Binder substitutions against an AraC-type DNA-binding protein

Target, an AraC-type DNA-binding protein from Marinobacter (possibly one domain of it): MSFTPSQEQENSRLMLIGPHRVFYYGLLGRPGVRNFGCATLYVSDLEPLQVNIGNGWSARHLAWVPPYTPHRVRTADRHLAVVMLEPEYTDTVMAGACIQRKLQENASAVRARILEGVMRLQQVTTSARLSDAEFDDLLFGQPLPRRLLDPRVSHVVDHICENTADPCSASCLADSQGLSLSRFLHLFKAETGICLRKYRAWRRARTLLYHVRSPSTLTDIALETGYPDSTHFSHSIRRIYGLPPRDIVSGSRRLRIRVQVTASKGPPSASTASSRKFAQPAAAMVQSSASPWATR

Starting minibinder and first baseline: SEEDEDDEEIARAFAPVFKDFDQAEKEGKKKGDEEVSDALLKQLARGMRKVIREQAEKKGMSQNEVTFRGFNRMEQHYEKN

A model of the two together, with the target as the first chain:
């Protein structure tokens, strides 16, 4: 006896998550303005979804949003697919161009392949690991262009991603690469396009995705992800995801999560206890009310 | 409309880089390579970023808005494939 259509869709909810990429099929909720540090491809399940980056709502079956772009998204469907590509591992400008060429050739085939990823991933064993190229091939039929960074920046980025619970100071990171702090911060921004502070804020907020099915309290999750308290956590999550943490967790019911783990590239850098002293500046971050969303 | 004209100009500005990227991918596949070489990838990426920057300055838009409008314009022709 088959499930009802509603039960079959709920059983299909899946998130494949690793430090470089996320594939998600599930609920969207009703987010306000969100601002992810990754490139985001929204894919409609049935009917066109709508996206607004401050220039009005546009309806489409696939919508590409560049990294660090405030936007709203809504769907009349119960579910959607979302692909997230971290710009320090995928050249998201060139990947966006690659995807656009495929859409120009056959947009319905591109959408169908991504949606078929839901079924294909459910049929693969839970212990299977996908390389970046295998992930991209599954969803797009080919590897996407890789991001080419100065090796010193690439090494730091890898370290941050593999040691999110054990952050080094910016000075410690610079020293590990043989650079003065000033030279390191300049190089990091020149290579990645974003300052180190905003990059770290994104990576911290992103770790919530690993915890959306945890039985832990939101306060415990906040501390585990490196926030000083639940107030700072909630404020950061609302700004970045456009939803309070409680709504994200409740919207993750029946979501199956498959974690992609990469091997550590080296030992943990400096002491974790001293590094926590520098996490406090996040409390001083105040978002401007001059968001284009406010004038729409 | 003026917005449609902006989208068309942005899409036209992207076209040469798309063509170069297409050619690079086809040549790599003929040689059995799985990826565009690092040097060529850097050259193409620089070209695309230059187009985005120039269009943003010309139209008084952010680079993210130019990228969004340029990359999402192609779906408007979805039904024609």
């Amino acid at each position: 006896m088959s499930f009802t259509p509603s039960q079959e869709q709920e059983n299909s909810r899946l998130m494949l998550i690793g430090p470089h990429r996320v594939f998600y099929y599930g609920l969207l909720g009703r987010p306000g303005v969100r601002n992810f540090g990754c490139a985001t491809l929204y894919v409609s399940d049935l009917e066109p979804l709508q996206v607004n980056i401050g220039n009005g709502w546009s309806a489409r079956h696939l919508a590409w949003v560049p990294p660090y772009t405030p936007h709203r998204v809504r769907t009349a469907d119960r579910h959607l697919a979302v692909v997230m590509l971290e710009p320090e591992y995928t050249d998201t400008v060139m990947a966006g161009a690659c995807i656009q060429r495929k859409l120009q050739e056959n947009a319905s085939a591109v959408r169908a392949r991504i949606l078929e990823g839901v079924m294909r991933l459910q049929q693969v064993t839970t212990s299977a690991r996908l390389s970046d190229a295998e992930f991209d091939d599954l969803l797009f039929g080919q590897p996407l262009p890789r991001r080419l960074l100065d090796p010193r920046v690439s090494h730091v980025v890898d370290h941050i991603c593999e040691n999110t619970a054990d952050p080094c100071s910016a000075s410690c990171l610079a020293d590990s690469q043989g650079l003065s702090l000033s030279r390191f911060l300049h190089l990091f921004k020149a290579e990645t396009g974003i300052c180190l502070r905003k990059y770290r804020a994104w990576r911290r907020a992103r770790t919530l995705l690993y915890h959306v099915r945890s039985p832990s309290t939101l306060t415990d999750i906040a501390l585990e992800t490196g926030y000083p308290d639940s107030t700072h956590f909630s404020h950061s999550i609302r700004r970045i995801y456009g939803l309070p943490p409680r709504d994200i967790v409740s919207g993750s019911r029946r979501l199956r999560i498959r974690v992609q783990v990469t091997a550590s590239k080296g030992p943990p850098s400096a002491s974790t206890a001293s590094s926590r002293k520098f996490a406090q500046p996040a409390a001083a971050m105040v978002q401007s009310s001059a968001s284009p969303w406010a004038t729409r | 409309s003026e917005e449609d004209e902006d989208d068309e100009e942005i899409a036209r500005a992207f076209a040469p880089v798309f063509k170069d990227f297409d050619q690079a991918e086809k040549e790599g596949k003929k040689k059995g390579d799985e990826e565009v070489s690092d040097a060529l990838l850097k050259q193409l990426a620089r070209g695309m970023r230059k187009v985005i920057r120039e269009q943003a300055e010309k139209k008084g838009m952010s680079q993210n808005e130019v990228t969004f409008r340029g990359f999402n314009r192609m779906e408007q022709h979805y039904e024609k494939n």

All structures and binding outcomes here are computed predictions, not measurements.

Problem: Assume E25N in binder helix 1 and F68W and E75D in helix 3 are introduced. Is binding predicted to drop?

Solution: No, it is predicted to stay level, so the baseline stands. W68 keeps the target's V51 and I53 and also reaches R60, A63 and W64. However, N25 loses the salt bridge to target R101, and the shorter D75 loses hydrogen bonds to the target backbone at H61 and L62. Gains and losses may cancel.

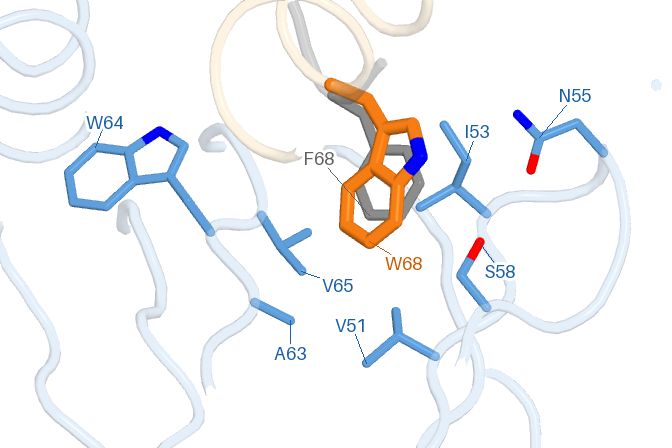
F68W near target V51, I53 and W64, with the old side chain gray, the new one orange and target residues blue. Only one of the repeated predictions is pictured each time, with dashes for its possible hydrogen bonds; the text goes by what most predictions agree on, which may be fewer bonds.

Problem: Suppose N64S, E65Y and T67Y are introduced in helix 3. What happens to binding?

Solution: It probably weakens sharply, and the trial is discarded. In the baseline, N64 hydrogen-bonds to the target loop at Y68 and T69, while E65 touches target I53 and T67 touches target P66. The variant cannot be placed reliably, so no single substitution can be blamed.

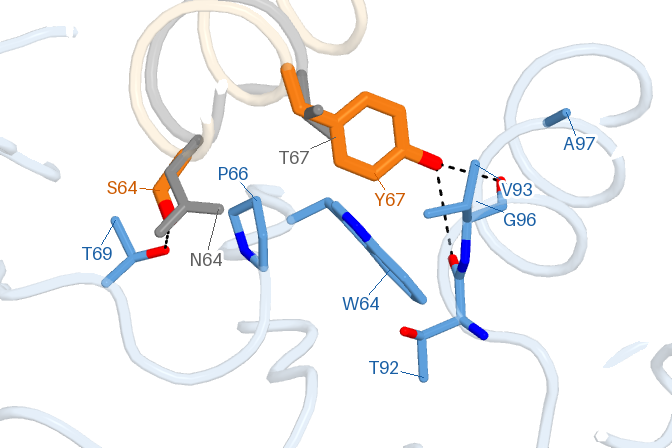
N64S and T67Y near target W64, P66 and T69.

Problem: How does N72F in helix 3 change affinity?

Solution: It probably lowers it, and the baseline stays. The ring adds contacts with the target's L41, I99 and L103, but the hydrogen bond from N72 to the backbone of target W64 is gone. That polar link may be worth more than added hydrophobic surface.

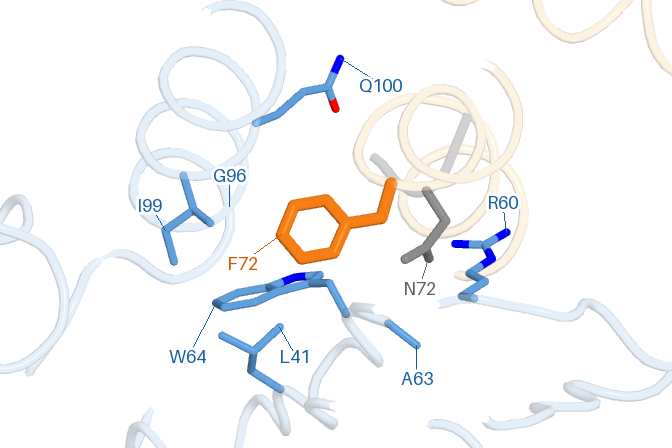
N72F among target R60, A63, W64 and I99.

Problem: Assume E25D in helix 1 and R69Q and F71Q in helix 3 are introduced. Is binding predicted to drop?

Solution: Yes, it is predicted to drop steeply, and none is kept. No dependable complex emerges. Removing the F71 ring from the target's W64, G96 and A97 is a plausible cause, although shortening E25 could also disturb its salt bridge to target R101. R69 only grazes target N55 to begin with.

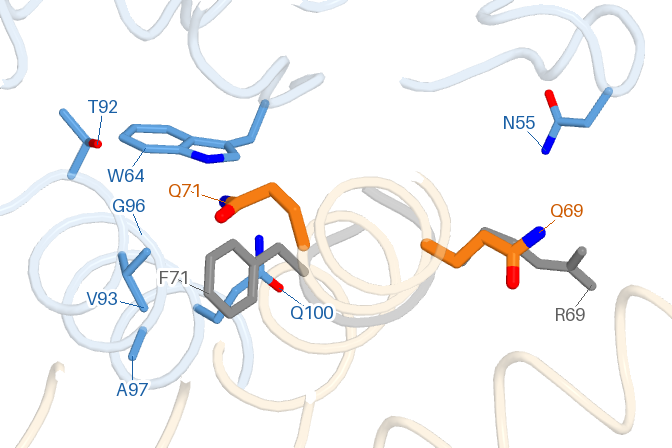
F71Q and R69Q near target N55, W64 and A97, with the variant laid onto the baseline's pose.

Problem: Suppose F68V and R73E are introduced in helix 3. What happens to binding?

Solution: It probably weakens greatly, so the baseline holds. The variant's placement is uncertain. Valine may be too short to cover the target's V51 and I53 as F68 does, but the charge reversal at 73, close to target R60, is not tested separately.

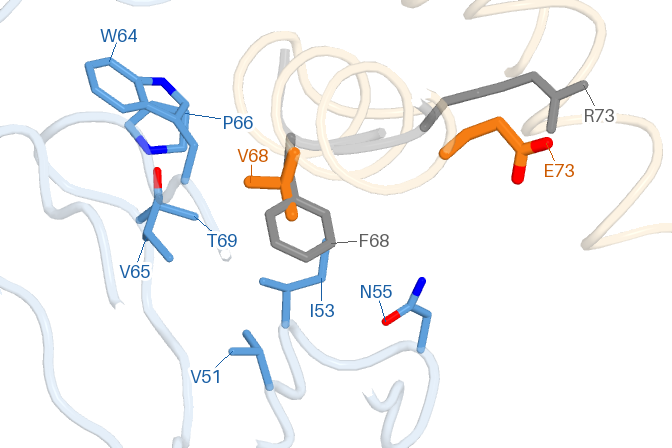
F68V and R73E with target V51, I53 and W64.

Problem: How does N72M in helix 3 change affinity?

Solution: It probably lowers it greatly, with no trustworthy pose, and N72 stays. Like phenylalanine, methionine lacks the amide of asparagine, suggesting that this spot beside target R60 and W64 prefers a small polar group. The contacts do not explain why methionine fares worse.

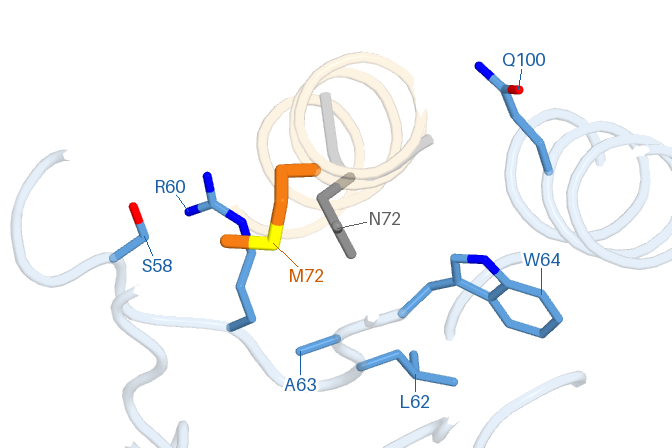
N72M near target R60, A63 and W64.

Problem: Assume N81Q is introduced at the binder's C-terminus. Is binding predicted to drop?

Solution: No, it is predicted to stay level, and the baseline is unchanged. Neither amide makes lasting contact with the target, which likely explains the indifference.

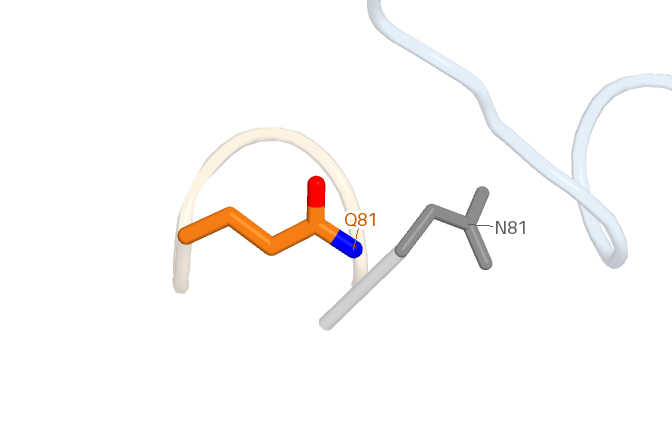
N81Q, with the old binder laid onto the new pose and no target residue close enough to draw.

Problem: Suppose F71Y is introduced in helix 3. What happens to binding?

Solution: Probably little changes, and F71 remains. Tyrosine still lies against the target's W64, G96, A97 and Q100, and hydrogen-bonds to the V93 backbone, while binder N72 loses some packing. Either ring appears to suit the site.

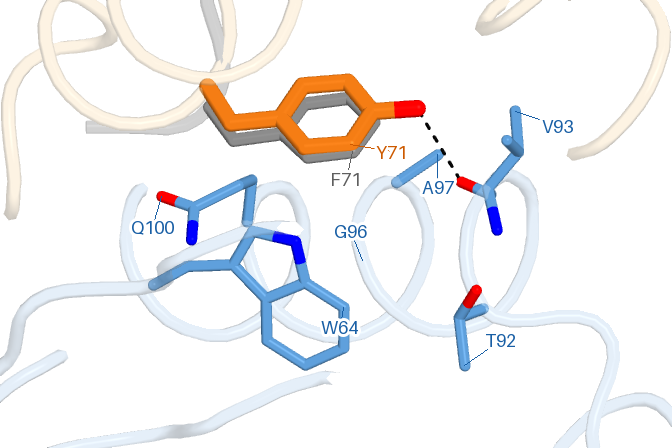
F71Y beside target W64, V93, G96 and A97.

Problem: How does L41P in helix 2 change affinity?

Solution: It probably lowers it, so L41 stays. Leucine rests against the target's P145, R146 and L148, whereas proline meets only M94. Proline also lacks a backbone NH and may distort the helix.

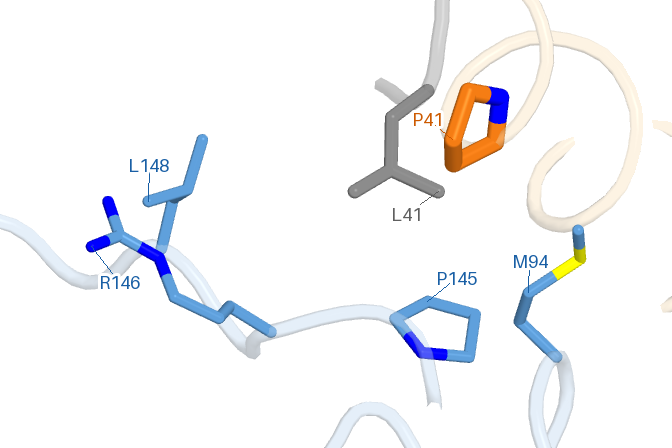
L41P near target M94, P145, R146 and L148.

Problem: Assume F18L is introduced in helix 1. Is binding predicted to drop?

Solution: No, it is predicted to rise, and this becomes the baseline. Leucine keeps target A97 but gives up Q100 and R101, so local contacts do not explain the gain. It may come from a shift in helix 3, where binder Q76 now meets target R60 and hydrogen-bonds to the L62 backbone.

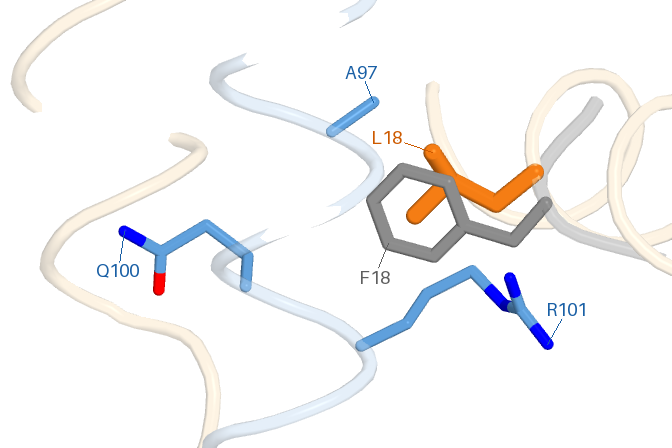
F18L beside target A97, Q100 and R101.

Problem: Suppose E35D in the loop before helix 2, R49L in helix 2 and Q76P in helix 3 are introduced. What happens to binding?

Solution: It probably weakens, and none is carried forward. D35 preserves the salt bridge to target R146, but L49 forfeits the one to target D91, and P76 loses the hydrogen bond to target L62. Either loss could matter, as could a proline in the helix.

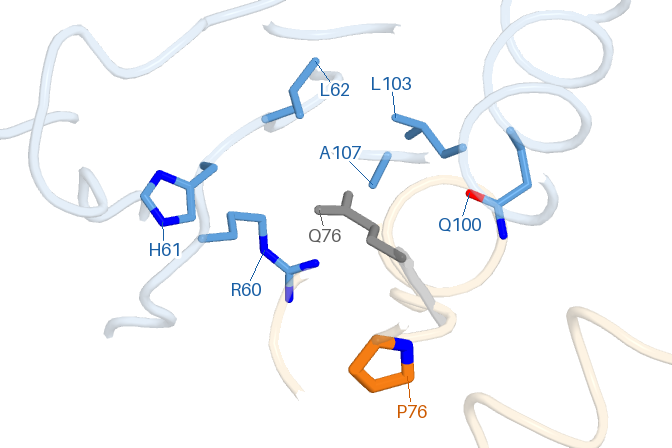
Q76P near target R60, L62 and L103.

Problem: How do F21L in helix 1 and E65Q and E75Q in helix 3 change affinity?

Solution: They probably raise it, and all join the baseline. L21 keeps the target's M94 and C98 while trading P145 for A97, and Q65 still touches target I53. Where E75 only brushes the target, Q75 settles against R60 and L103 and hydrogen-bonds to the L62 backbone. An amide can donate that bond, unlike a carboxylate, but the credit cannot be divided.

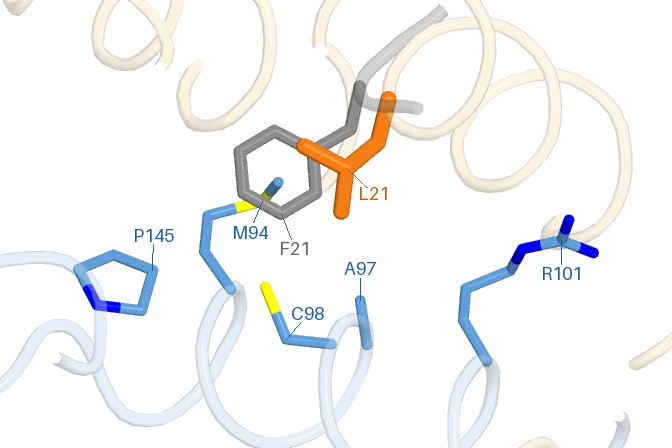
F21L among target M94, A97, C98 and P145.

Problem: Assume L41W and M48L in helix 2 and T67W in helix 3 are introduced. Is binding predicted to drop?

Solution: Yes, it is predicted to drop, so the baseline stands. W41 adds target C98, L48 keeps target V93 and M94, and W67 spreads from target P66 to W64, V93 and G96. Yet binder I52 loses V93 and binder F71 loses W64, so the bulky rings may displace useful neighbours.

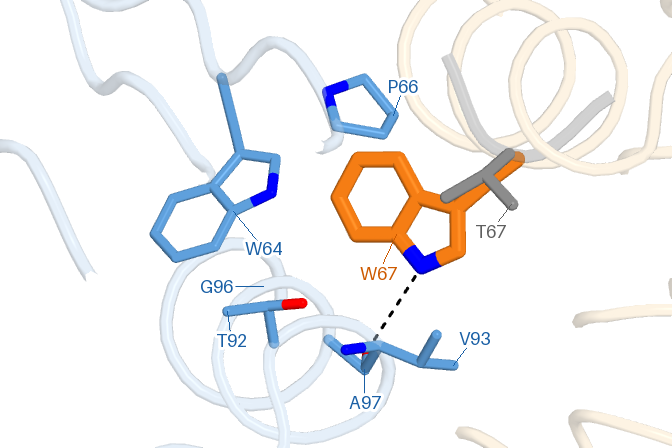
T67W among target W64, P66, V93 and G96.

Problem: Suppose L21A in helix 1 and L41M in helix 2 are introduced. What happens to binding?

Solution: It probably weakens, and both leucines stay. Each replacement only skims target M94, and binder D38 loses its salt bridge to target R146. The pair seems to leave this hydrophobic patch poorly covered.

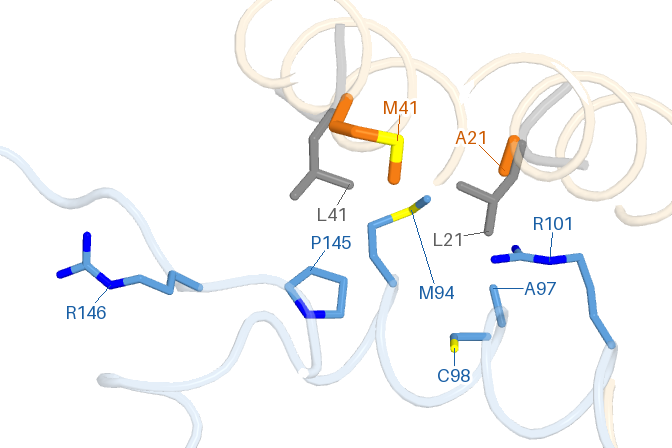
L21A and L41M near target M94, A97, C98 and P145.

Problem: How does M48Y in helix 2 change affinity?

Solution: It probably lowers it greatly, and the trial is set aside. Tyrosine adds target A97 to V93 and M94, but binder I52 loses V93 and binder F71 loses A97. Its hydroxyl may fit badly against this nonpolar stretch of helix.

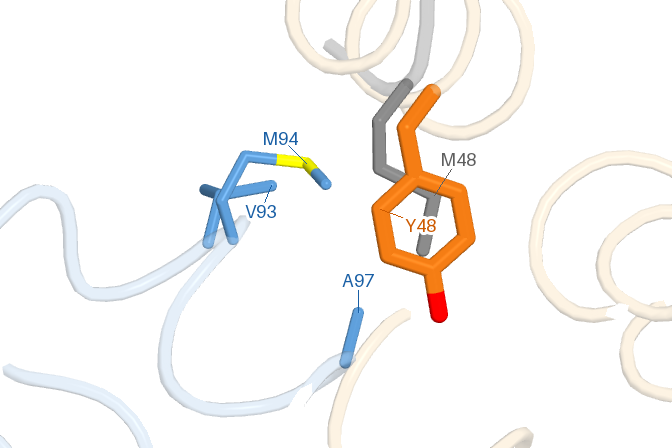
M48Y against target V93, M94 and A97.

Problem: Assume L18F in helix 1 and M48F in helix 2 are introduced. Is binding predicted to drop?

Solution: No, it is predicted to rise, and both enter the baseline. F18 regains the target's Q100 and R101, F48 covers M94 and A97, and binder L44 now reaches M94. The contrast with tyrosine suggests that position 48 accepts a ring without a hydroxyl. Since leucine wins at 18 earlier, the benefit may come from F48 or from the pairing; this trial cannot tell.

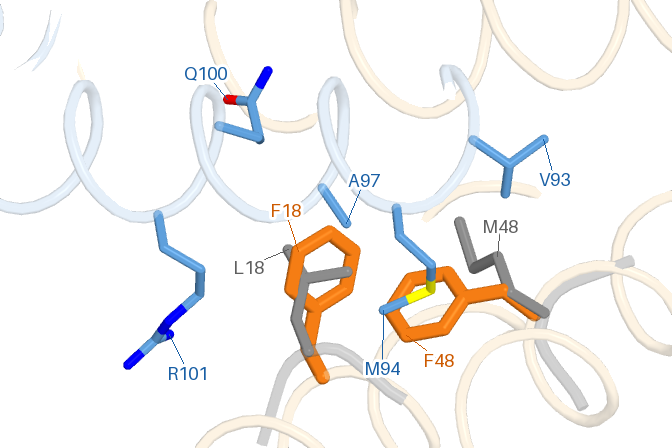
L18F and M48F near target M94, A97, Q100 and R101.

Problem: Suppose N72F and Q76D are introduced in helix 3. What happens to binding?

Solution: It probably weakens, and neither is kept. D76 forms a salt bridge with target R60, and F72 reaches target V51 and I53. But the N72 amide, now hydrogen-bonded to R60, is gone, and binder F18 and L21 both lose target A97. This fits the earlier losses at 72.

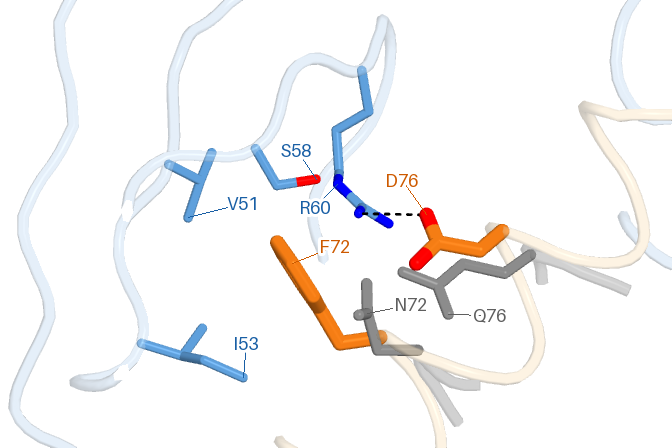
N72F and Q76D near target V51, I53 and R60.

The best design carries F21L, M48F, E65Q and E75Q, with F18 restored, and is predicted to bind far better than the start.

Final sequence: SEEDEDDEEIARAFAPVFKDLDQAEKEGKKKGDEEVSDALLKQLARGFRKVIREQAEKKGMSQNQVTFRGFNRMQQHYEKN

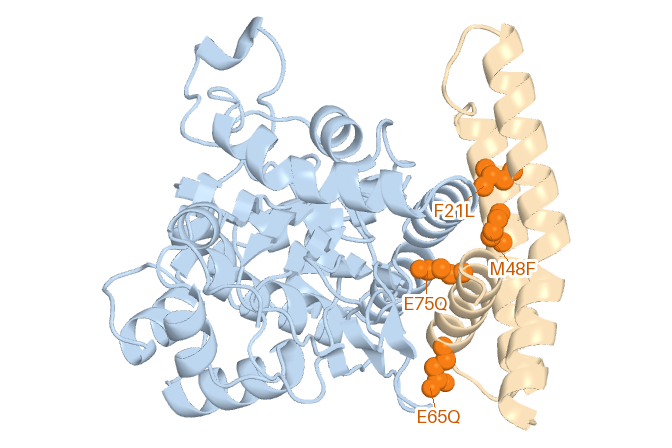
The final complex, with the target pale blue, the binder pale orange and side chains that differ from the start as orange spheres.

The predictions favor a hydrophobic face over the target's V93, M94 and A97, supplied by binder L21, L41, L44, F48 and I52, with phenylalanine or leucine at 18 depending on context. They also favor aromatic rings in helix 3: F68 against target V51 and I53, and phenylalanine or tyrosine at 71 against target G96 and A97.

Around this core, they favor binder amides: N64 at the backbone of target P67 and Y68, N72 at target R60 and Q75 at the backbone of target L62. The final model also pairs binder D22, D38, R49 and E79 with the target's oppositely charged R101, R146, D91 and R60, respectively, though none of these salt bridges is tested alone.

The predictions disfavor phenylalanine or methionine at binder position 72, tyrosine at 48 and proline at 41. Less certainly, because other substitutions accompany them, they disfavor shrinking 21, 68 or 71 and placing bulky rings at 67. Added contacts seem of little use when they displace neighbouring ones.